# Fitting a minibinder to an Rv2179c-like exoribonuclease

The surface this binder covers is a patch of helices and loops where tryptophan, tyrosine and methionine side chains lie among charged and polar ones. It belongs to a 3'-5' exoribonuclease Rv2179c-like domain-containing protein, and the 70-residue minibinder meets it mainly with its second and third helices.

Target sequence: MKYFYDTEFLEDGHTIDLISIGIVAEDGREYYAVNMEADWDRIQQHGWLRENVLPHLYAHGPREQVWQTREQIRTGVHRFLTKTPDTQLWAWFGAYDHVVLAQLFGPMIQLPHGIPMYTNDVRSLVDFTGITELPKQGGTAHDALEDARHVKVMHDYIGRALFAREHVGVVSIRAAVGVEKP

Starting binder: RRFTADDLSPPARRALEAIYDEVVDSGDESPEAYIWAAIRGYKALRAAGLKPNDAADGLFSWIDEYLRRR

Modelled complex:
């Protein structure tokens, strides 16, 4: 099953650490958590994170189901991603997102069975397909759950646009030579 | 068994009460104010020696009790 995810994180060019994670499954299940153990002093001093990420965390409030320890997030993400067989990970510009996700479990070699060692990148689909005019995200950028939902929107749009491109060409040829169309 | 507010020591309870009374006394009961209070509360419980999950579970159990009795 395909899982679309996004993370917010603190990085300094040398290290990277989780602030929040959002995951959307193809079956409509959603997961969202905020890392209670993040370096909140450094995050609050980070101008861009304070202005662009923190406000979205406040909207969820101090809820137990959302604000979790690293161990609770590890357990929750593992359970969520392995509920279905043949798990595929999808992100948008997902290199750092994959590192942040994998670090929940320690070194890459310690990833649990059923969690892939790589993330598929919707940005790579753009290059492979040439489909560049993607749906724009309304309003809630830098919320990990809203951003994860939008990764799925872009992925699904590319699939529909490919199908339409192939079927428009076939229909046009059939109409031109007098073959009945669908 | 899940750790609860009843498992918190008296000093730990007093530390959480001081943090949350400060929010209430300030008159700023925004979601932001309560989130920062929760972060400070978690740090206080960790400094008192609670393991991460016990600190988180005890904190949220205590928050529920605090908000109910207001």
């Amino acid at each position: 099953m395909k899982y679309f995810y996004d993370t917010e994180f603190l990085e300094d060019g040398h290290t990277i650490d989780l602030i929040s994670i959002g995951i959307v499954a193809e079956d409509g299940r959603e997961y969202y958590a905020v890392n209670m153990e993040a370096d909140w002093d450094r995050i609050q001093q980070h101008g861009w994170l304070r202005e662009n990420v923190l406000p979205h965390l406040y909207a969820h409030g101090p809820r137990e189901q959302v604000w979790q320890t690293r161990e609770q997030i590890r357990t929750g993400v593992h359970r969520f991603l392995t509920k279905t067989p043949d798990t595929q990970l999808w992100a948008w510009f997902g290199a750092y997102d994959h590192v942040v996700l994998a670090q929940l479990f320690g070194p890459m070699i310690q990833l649990p069975h059923g969690i892939p060692m790589y993330t598929n990148d919707v940005r790579s689909l753009v290059d492979f397909t040439g489909i560049t005019e993607l749906p724009k995200q309304g309003g809630t950028a830098h919320d990990a759950l809203e951003d994860a939902r939008h990764v799925k929107v872009m992925h699904d749009y590319i699939g529909r646009a490919l199908f339409a491109r192939e079927h428009v060409g076939v229909v046009s040829i059939r109409a031109a030579v007098g073959v009945e169309k669908p | 068994r899940r750790f609860t507010a009843d498992d918190l020591s008296p000093p730990a309870r007093r530390a959480l009460e001081a943090i949350y009374d400060e929010v209430v006394d300030s008159g700023d009961e925004s979601p932001e104010a309560y989130i920062w209070a929760a972060i400070r509360g978690y740090k206080a419980l960790r400094a008192a020696g609670l393991k991460p999950n016990d600190a988180a579970d005890g904190l949220f159990s205590w928050i529920d009790e605090y908000l109910r009795r207001r």

Every structure and change in binding described here comes from computation, not from measurement. Each variant is built on the best design so far and compared with it, and mutations are always in the binder.

## Helix 2 and the target's tryptophans

The first variant pairs A38D with Y42E in helix 2. Binder A38 only grazes target P62, while Y42 rests against target M36, E37 and T69. Predicted binding is much weaker. The binder shifts, with D38 forming a salt bridge to target R63 and a hydrogen bond to target Y58, and E42 keeping only M36. Replacing a broad ring with an acid near target E37 may outweigh the new bonds, though neither mutation is tested alone.

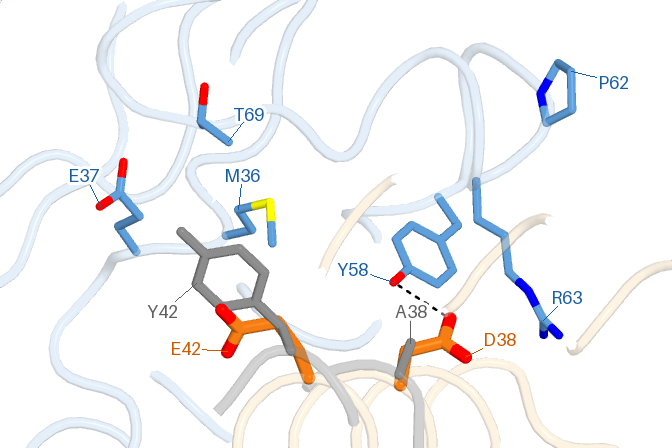
Y42E and A38D near target M36, E37, Y58 and R63, with old side chains gray, new ones orange and target residues blue. Throughout, dashed lines are the polar contacts of just the one model drawn; the discussion ignores those that don't recur across predictions.

Next come I35N and I39Y. Binder I35 lies against target Y58, G61, P62 and W67, and I39 against target W40 and W67. The predicted effect is negative. Y39 still reaches both tryptophans, but N35 keeps only Y58 of its old partners and adds a hydrogen bond to target R63. Lost nonpolar packing at position 35 is a plausible cause, although the bulkier Y39 may contribute.

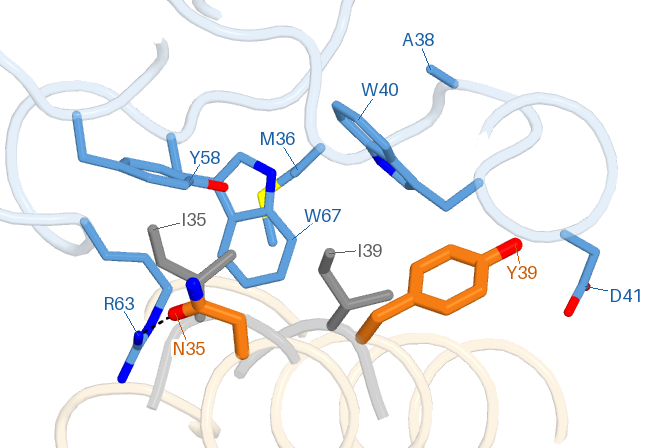
I35N and I39Y with target W40, Y58, R63 and W67.

I39K changes only the isoleucine that touches target W40 and W67. Predicted binding falls sharply, and the binder can no longer be placed reliably, so there are no new contacts to read. The likely problem is that a charged lysine sheds water at a high cost and finds too little compensation beside these rings.

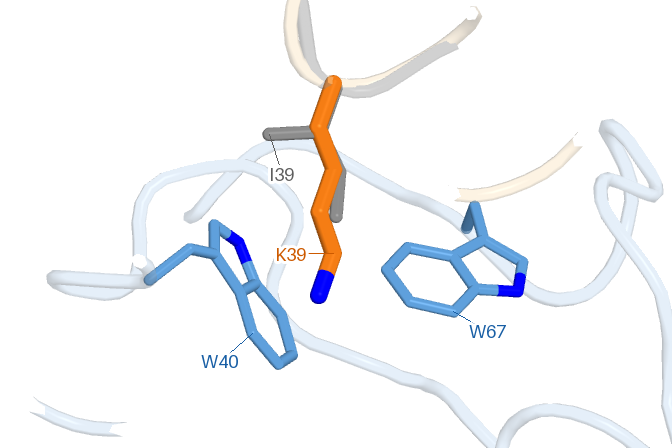
I39K laid onto the earlier design's pose, beside target W40 and W67.

W36K and K43L act on either side of that position. Binder W36 contacts target W40 and Q44 and hydrogen-bonds to Y58, while binder K43 forms a salt bridge with target D41. The predicted effect is strongly negative, with no dependable model of the complex. Losing the large ring, the charge pair or both could be responsible.

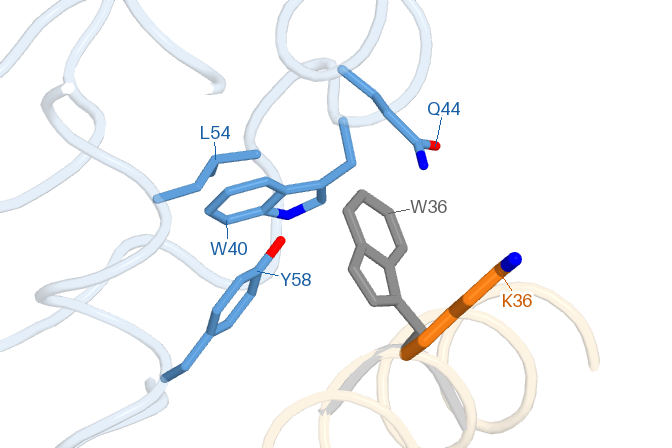
W36K superimposed on the earlier design's pose, with target W40, Q44, L54 and Y58.

## Along the target's long loop

R2V, in the binder's opening loop, is combined with F60Q in helix 3. R2 pairs with target E64, and F60 sits against target M36 and loop residues P62, R63, E64 and W67. This variant is predicted to bind far more weakly, and its placement is uncertain. Glutamine is probably a poor substitute for a flat nonpolar ring, but the salt bridge is removed at the same time.

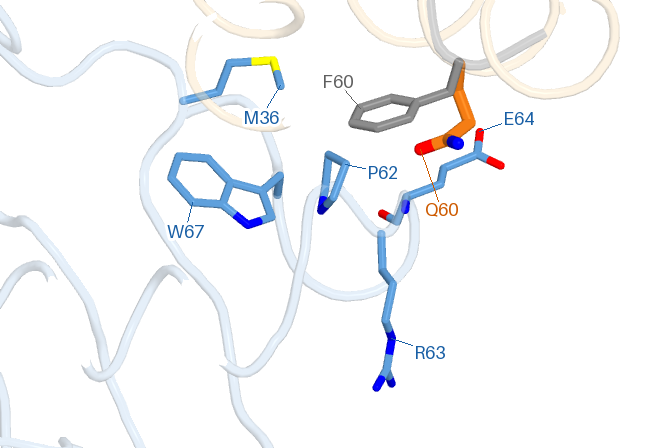
F60Q laid onto the earlier design's pose, among target M36, P62, R63, E64 and W67.

Another variant combines R46L with F60Y. R46, in helix 2, forms a salt bridge with target E37, and F60 spans target M36 and the loop. Predicted binding is weaker. Y60 hydrogen-bonds to the backbone of target W67 but leaves M36, L46 finds no lasting partner, and binder K43 loses its bridge to target D41. One new hydrogen bond apparently cannot repay those losses.

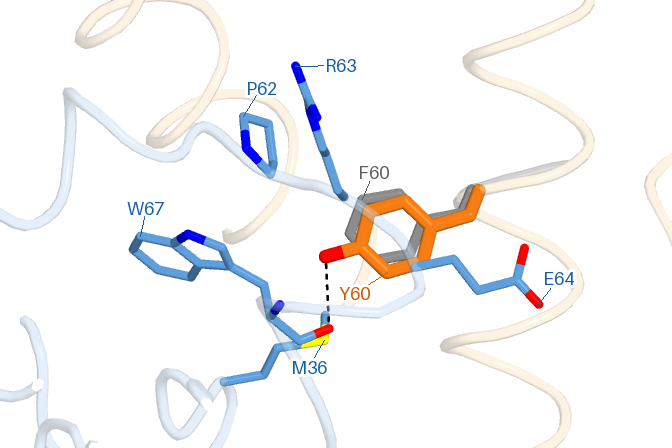
F60Y with target M36, P62, R63, E64 and W67.

K43R and F60I alter the lysine paired with target D41 and, again, the ring against target M36 and the loop. The result is a large negative predicted effect, and no trustworthy pose emerges. Because arginine keeps the charge, suspicion falls on the smaller, branched isoleucine, although this pair cannot establish that.

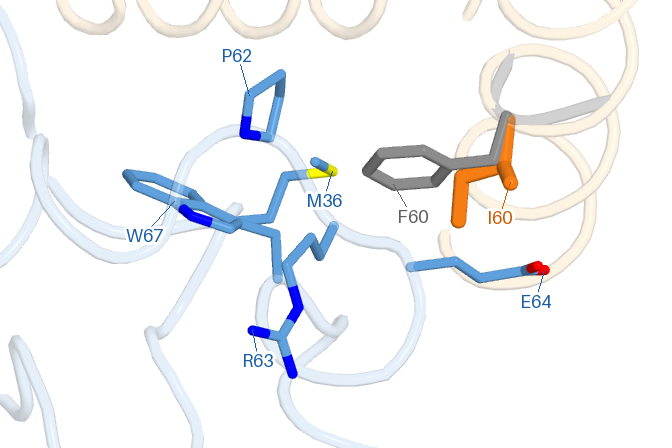
F60I overlaid on the earlier design's pose, near target M36, P62 and W67.

Y34I changes a helix 2 residue that just brushes target P62. Predicted binding is essentially unchanged. I34 settles against P62, and binder P31 gains contact with target Y58. These additions seem too peripheral to matter, and the starting binder remains the best design so far.

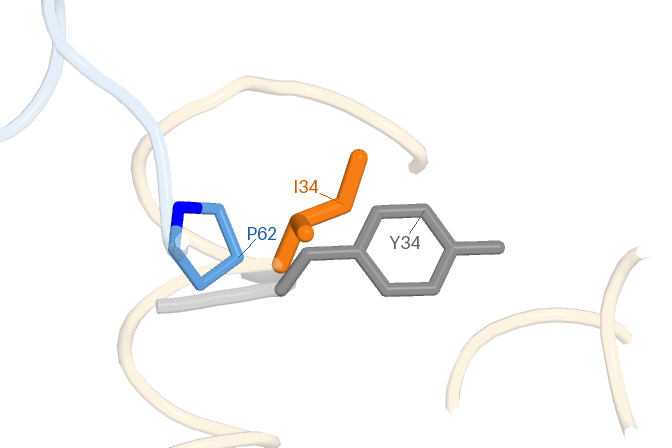
Y34I beside target P62.

I39T is then tried with F60Y. Both original residues touch target W67, with I39 also on target W40 and F60 on target M36 and P62 through E64. The effect on predicted binding is negative. T39 retains both tryptophans, while Y60 again bonds to the W67 backbone but gives up M36, R63 and E64. Both variants containing Y60 lose its M36 contact, which suggests that the hydroxyl draws the ring away from useful packing. The smaller, more polar threonine may also cost something.

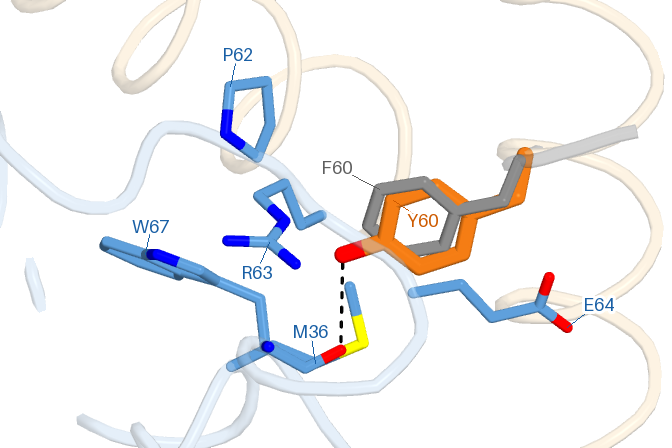
F60Y in this variant, with target M36, P62, R63, E64 and W67.

## Helix 3 beside target M36 and T69

A56L enlarges a helix 3 alanine that scarcely reaches target M36, T69 and Q72. Predicted binding is stronger. L56 packs against target M36, Q68 and T69, probably filling space that the methyl group leaves open. The gain comes even though binder D57 loses its hydrogen bond to target Q72 and binder D64 approaches the like-charged target E64. A56L is carried forward.

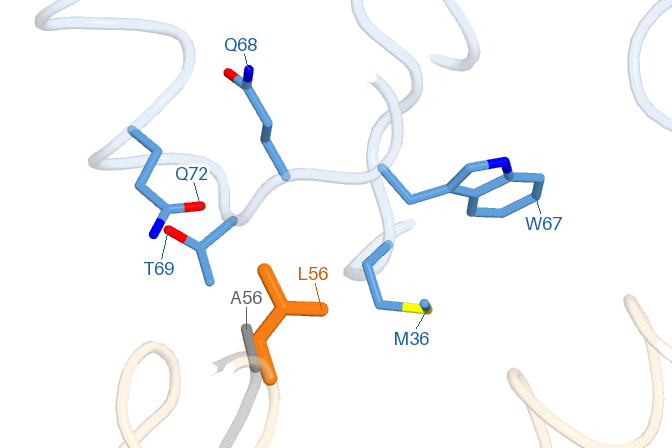
A56L among target M36, W67, Q68, T69 and Q72.

On that background, A38R and L56R replace the alanine grazing target P62 and the leucine against target M36, Q68 and T69. The predicted effect is negative. R56 hydrogen-bonds to the backbone of target E64 and W67 but leaves M36. R38 lies against target M36, W67 and R63, close to that arginine's positive charge. Repulsion and the loss of leucine packing are both reasonable explanations.

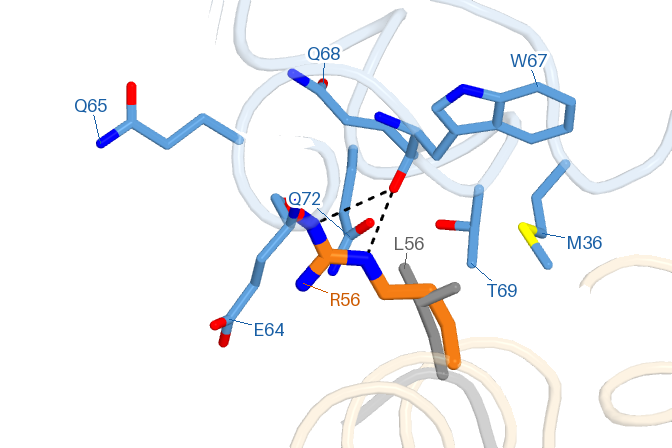
L56R with target M36, E64, W67, Q68 and T69.

## Around target Y58 and P62

I35F and A38R are also made on the A56L design. Binder I35 contacts target Y58, G61, P62 and W67, and A38 is only just within reach of P62. Together they strengthen predicted binding, and this becomes the best design so far.

F35 trades G61 and P62 for target W40 and L57 while keeping Y58 and W67, so its ring sits in a largely aromatic cluster. R38 now hydrogen-bonds to the backbone of target H60. Elsewhere, binder W36 gains target L54 and binder L56 gains target W67, while the bridge from binder R2 to target E64 disappears. Better filling of the cluster is a likely reason for the gain, but the credit belongs to the pair.

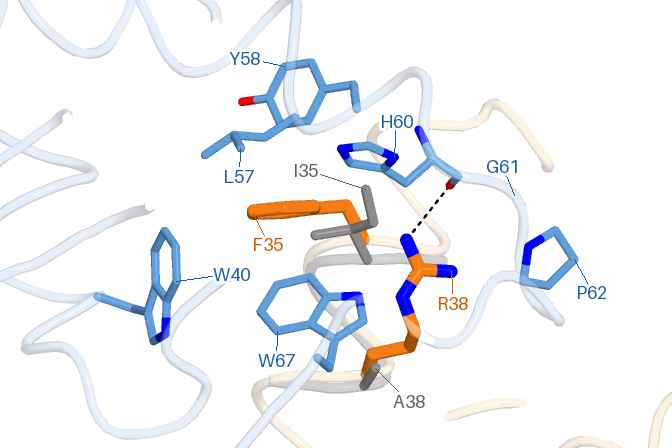
I35F and A38R with target W40, L57, Y58, H60 and W67.

P31F in helix 2 and D57N in helix 3 change residues that lightly touch target Y58 and Q72, respectively. The predicted effect is neutral. F31 lies against target Y58 and P62, N57 has no consistent partner, and binder L67 loses P62. The new ring may simply exchange one contact for another, and neither mutation is kept.

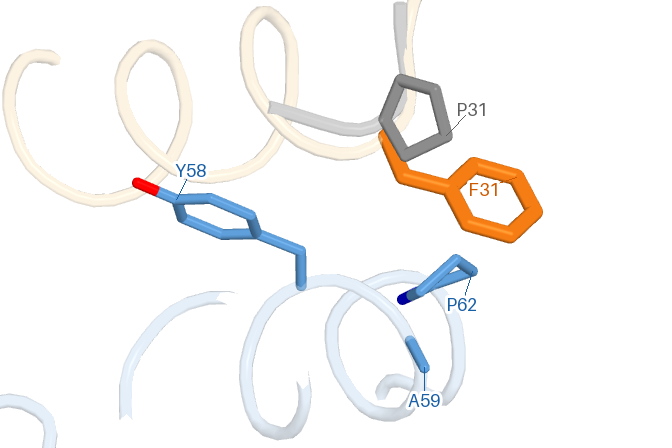
P31F near target Y58, A59 and P62.

L67R replaces a helix 3 leucine resting on target P62 and R63. Predicted binding stays about the same. R67 keeps P62 and loses R63, while binder F60 picks up target E64. The position is probably exposed enough to accommodate a charge, and the best design so far keeps its leucine.

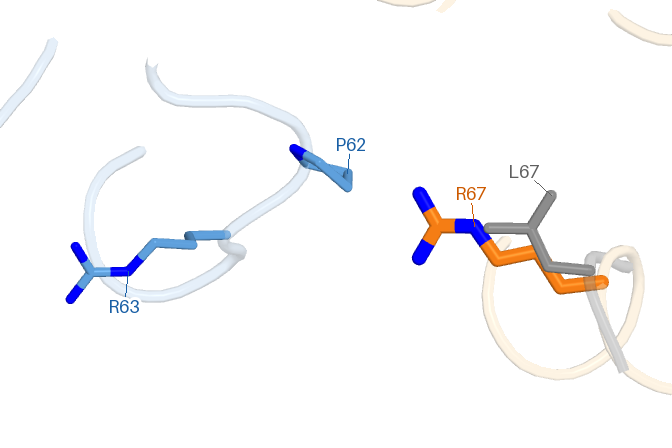
L67R beside target P62 and R63.

## Across both binding helices

F35I restores the original isoleucine, here together with D64A in helix 3. F35 sits among target W40, L57, Y58 and W67, and binder D64 now forms a salt bridge with target R63. Predicted binding becomes far weaker. I35 touches target L54, Y58 and W67 but misses W40 and L57, A64 makes no stable contact, and binder W36 loses its hold on target Y58. Both the aromatic packing and the salt bridge may matter, and their shares cannot be separated.

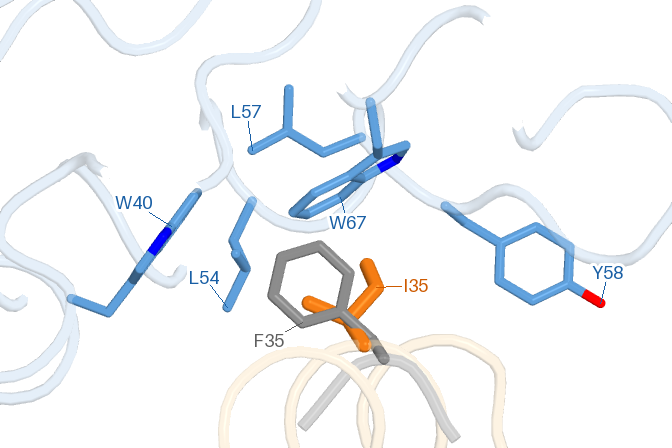
F35I among target W40, L54, L57, Y58 and W67.

L56Y puts a ring in place of the leucine that contacts target M36, W67, Q68 and T69. This single mutation has a negative predicted effect. Y56 hydrogen-bonds to the W67 backbone and reaches target Q72, but loses M36. Nearby, binder P52 and N53 lose their packing against target T69 and Q72, respectively. With leucine favored over both alanine and tyrosine, the site appears to suit a medium-sized nonpolar side chain.

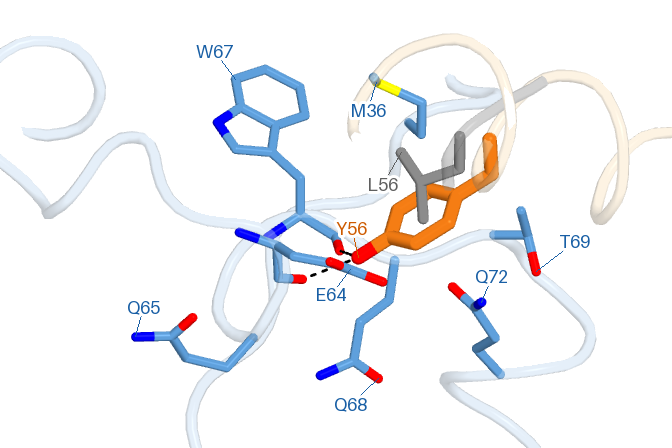
L56Y with target M36, W67, Q68, T69 and Q72.

E32K and Y42K introduce lysines along helix 2, where E32 leans on target Y58 and Y42 on target M36 and E37. Binding is predicted to be much weaker, and the complex is too uncertain for contacts to explain why. Both variants that put a charge in place of Y42 fare badly, which hints that its ring matters, though each carries a second mutation.

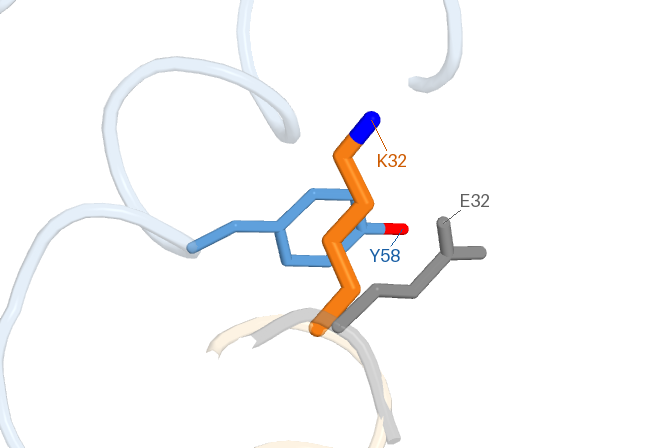
E32K laid onto the earlier design's pose, beside target Y58.

## The whole interface

The best design overall carries I35F, A38R and A56L. Its interface is modelled with confidence, and its predicted binding is much stronger than that of the starting binder.

Final binder: RRFTADDLSPPARRALEAIYDEVVDSGDESPEAYFWARIRGYKALRAAGLKPNDALDGLFSWIDEYLRRR

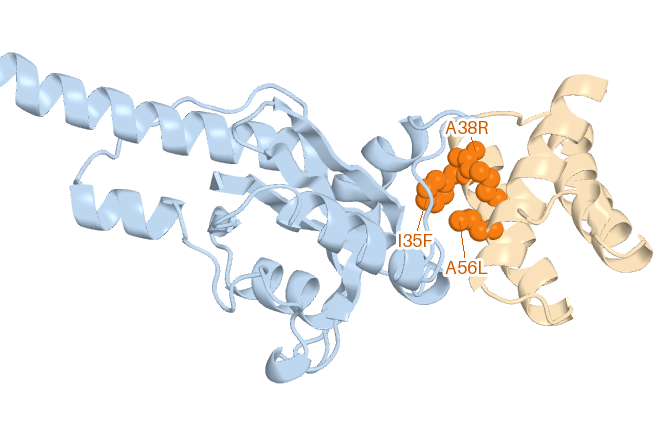
The final complex, with the target pale blue, the binder pale orange and the side chains that differ from the start as orange spheres.

The predictions favor a nonpolar core spread across two helices. On helix 2, aromatic F35 and W36 and aliphatic I39 cover the target cluster around W40, Y58 and W67. Binder Y42, L56 and F60 gather around target M36, with rings favored at 42 and 60 and a medium aliphatic side chain at 56. The evidence is most direct at 39 and 56, where mutations are tested alone.

Around that core, the favored design pairs binder K43, R46 and D64 with target D41, E37 and R63, respectively. Binder R38 hydrogen-bonds to the target H60 backbone, and binder N53 to target T69. Binder positions 31, 34, 57 and 67 tolerate the substitutions tried without benefiting.

The predictions argue against putting charged or small polar side chains in the core, against tyrosine at 56 and, less directly, against removing the surrounding salt bridges. They also discourage trading packing on target M36 for a backbone hydrogen bond, since every variant that makes that exchange is predicted to bind more weakly.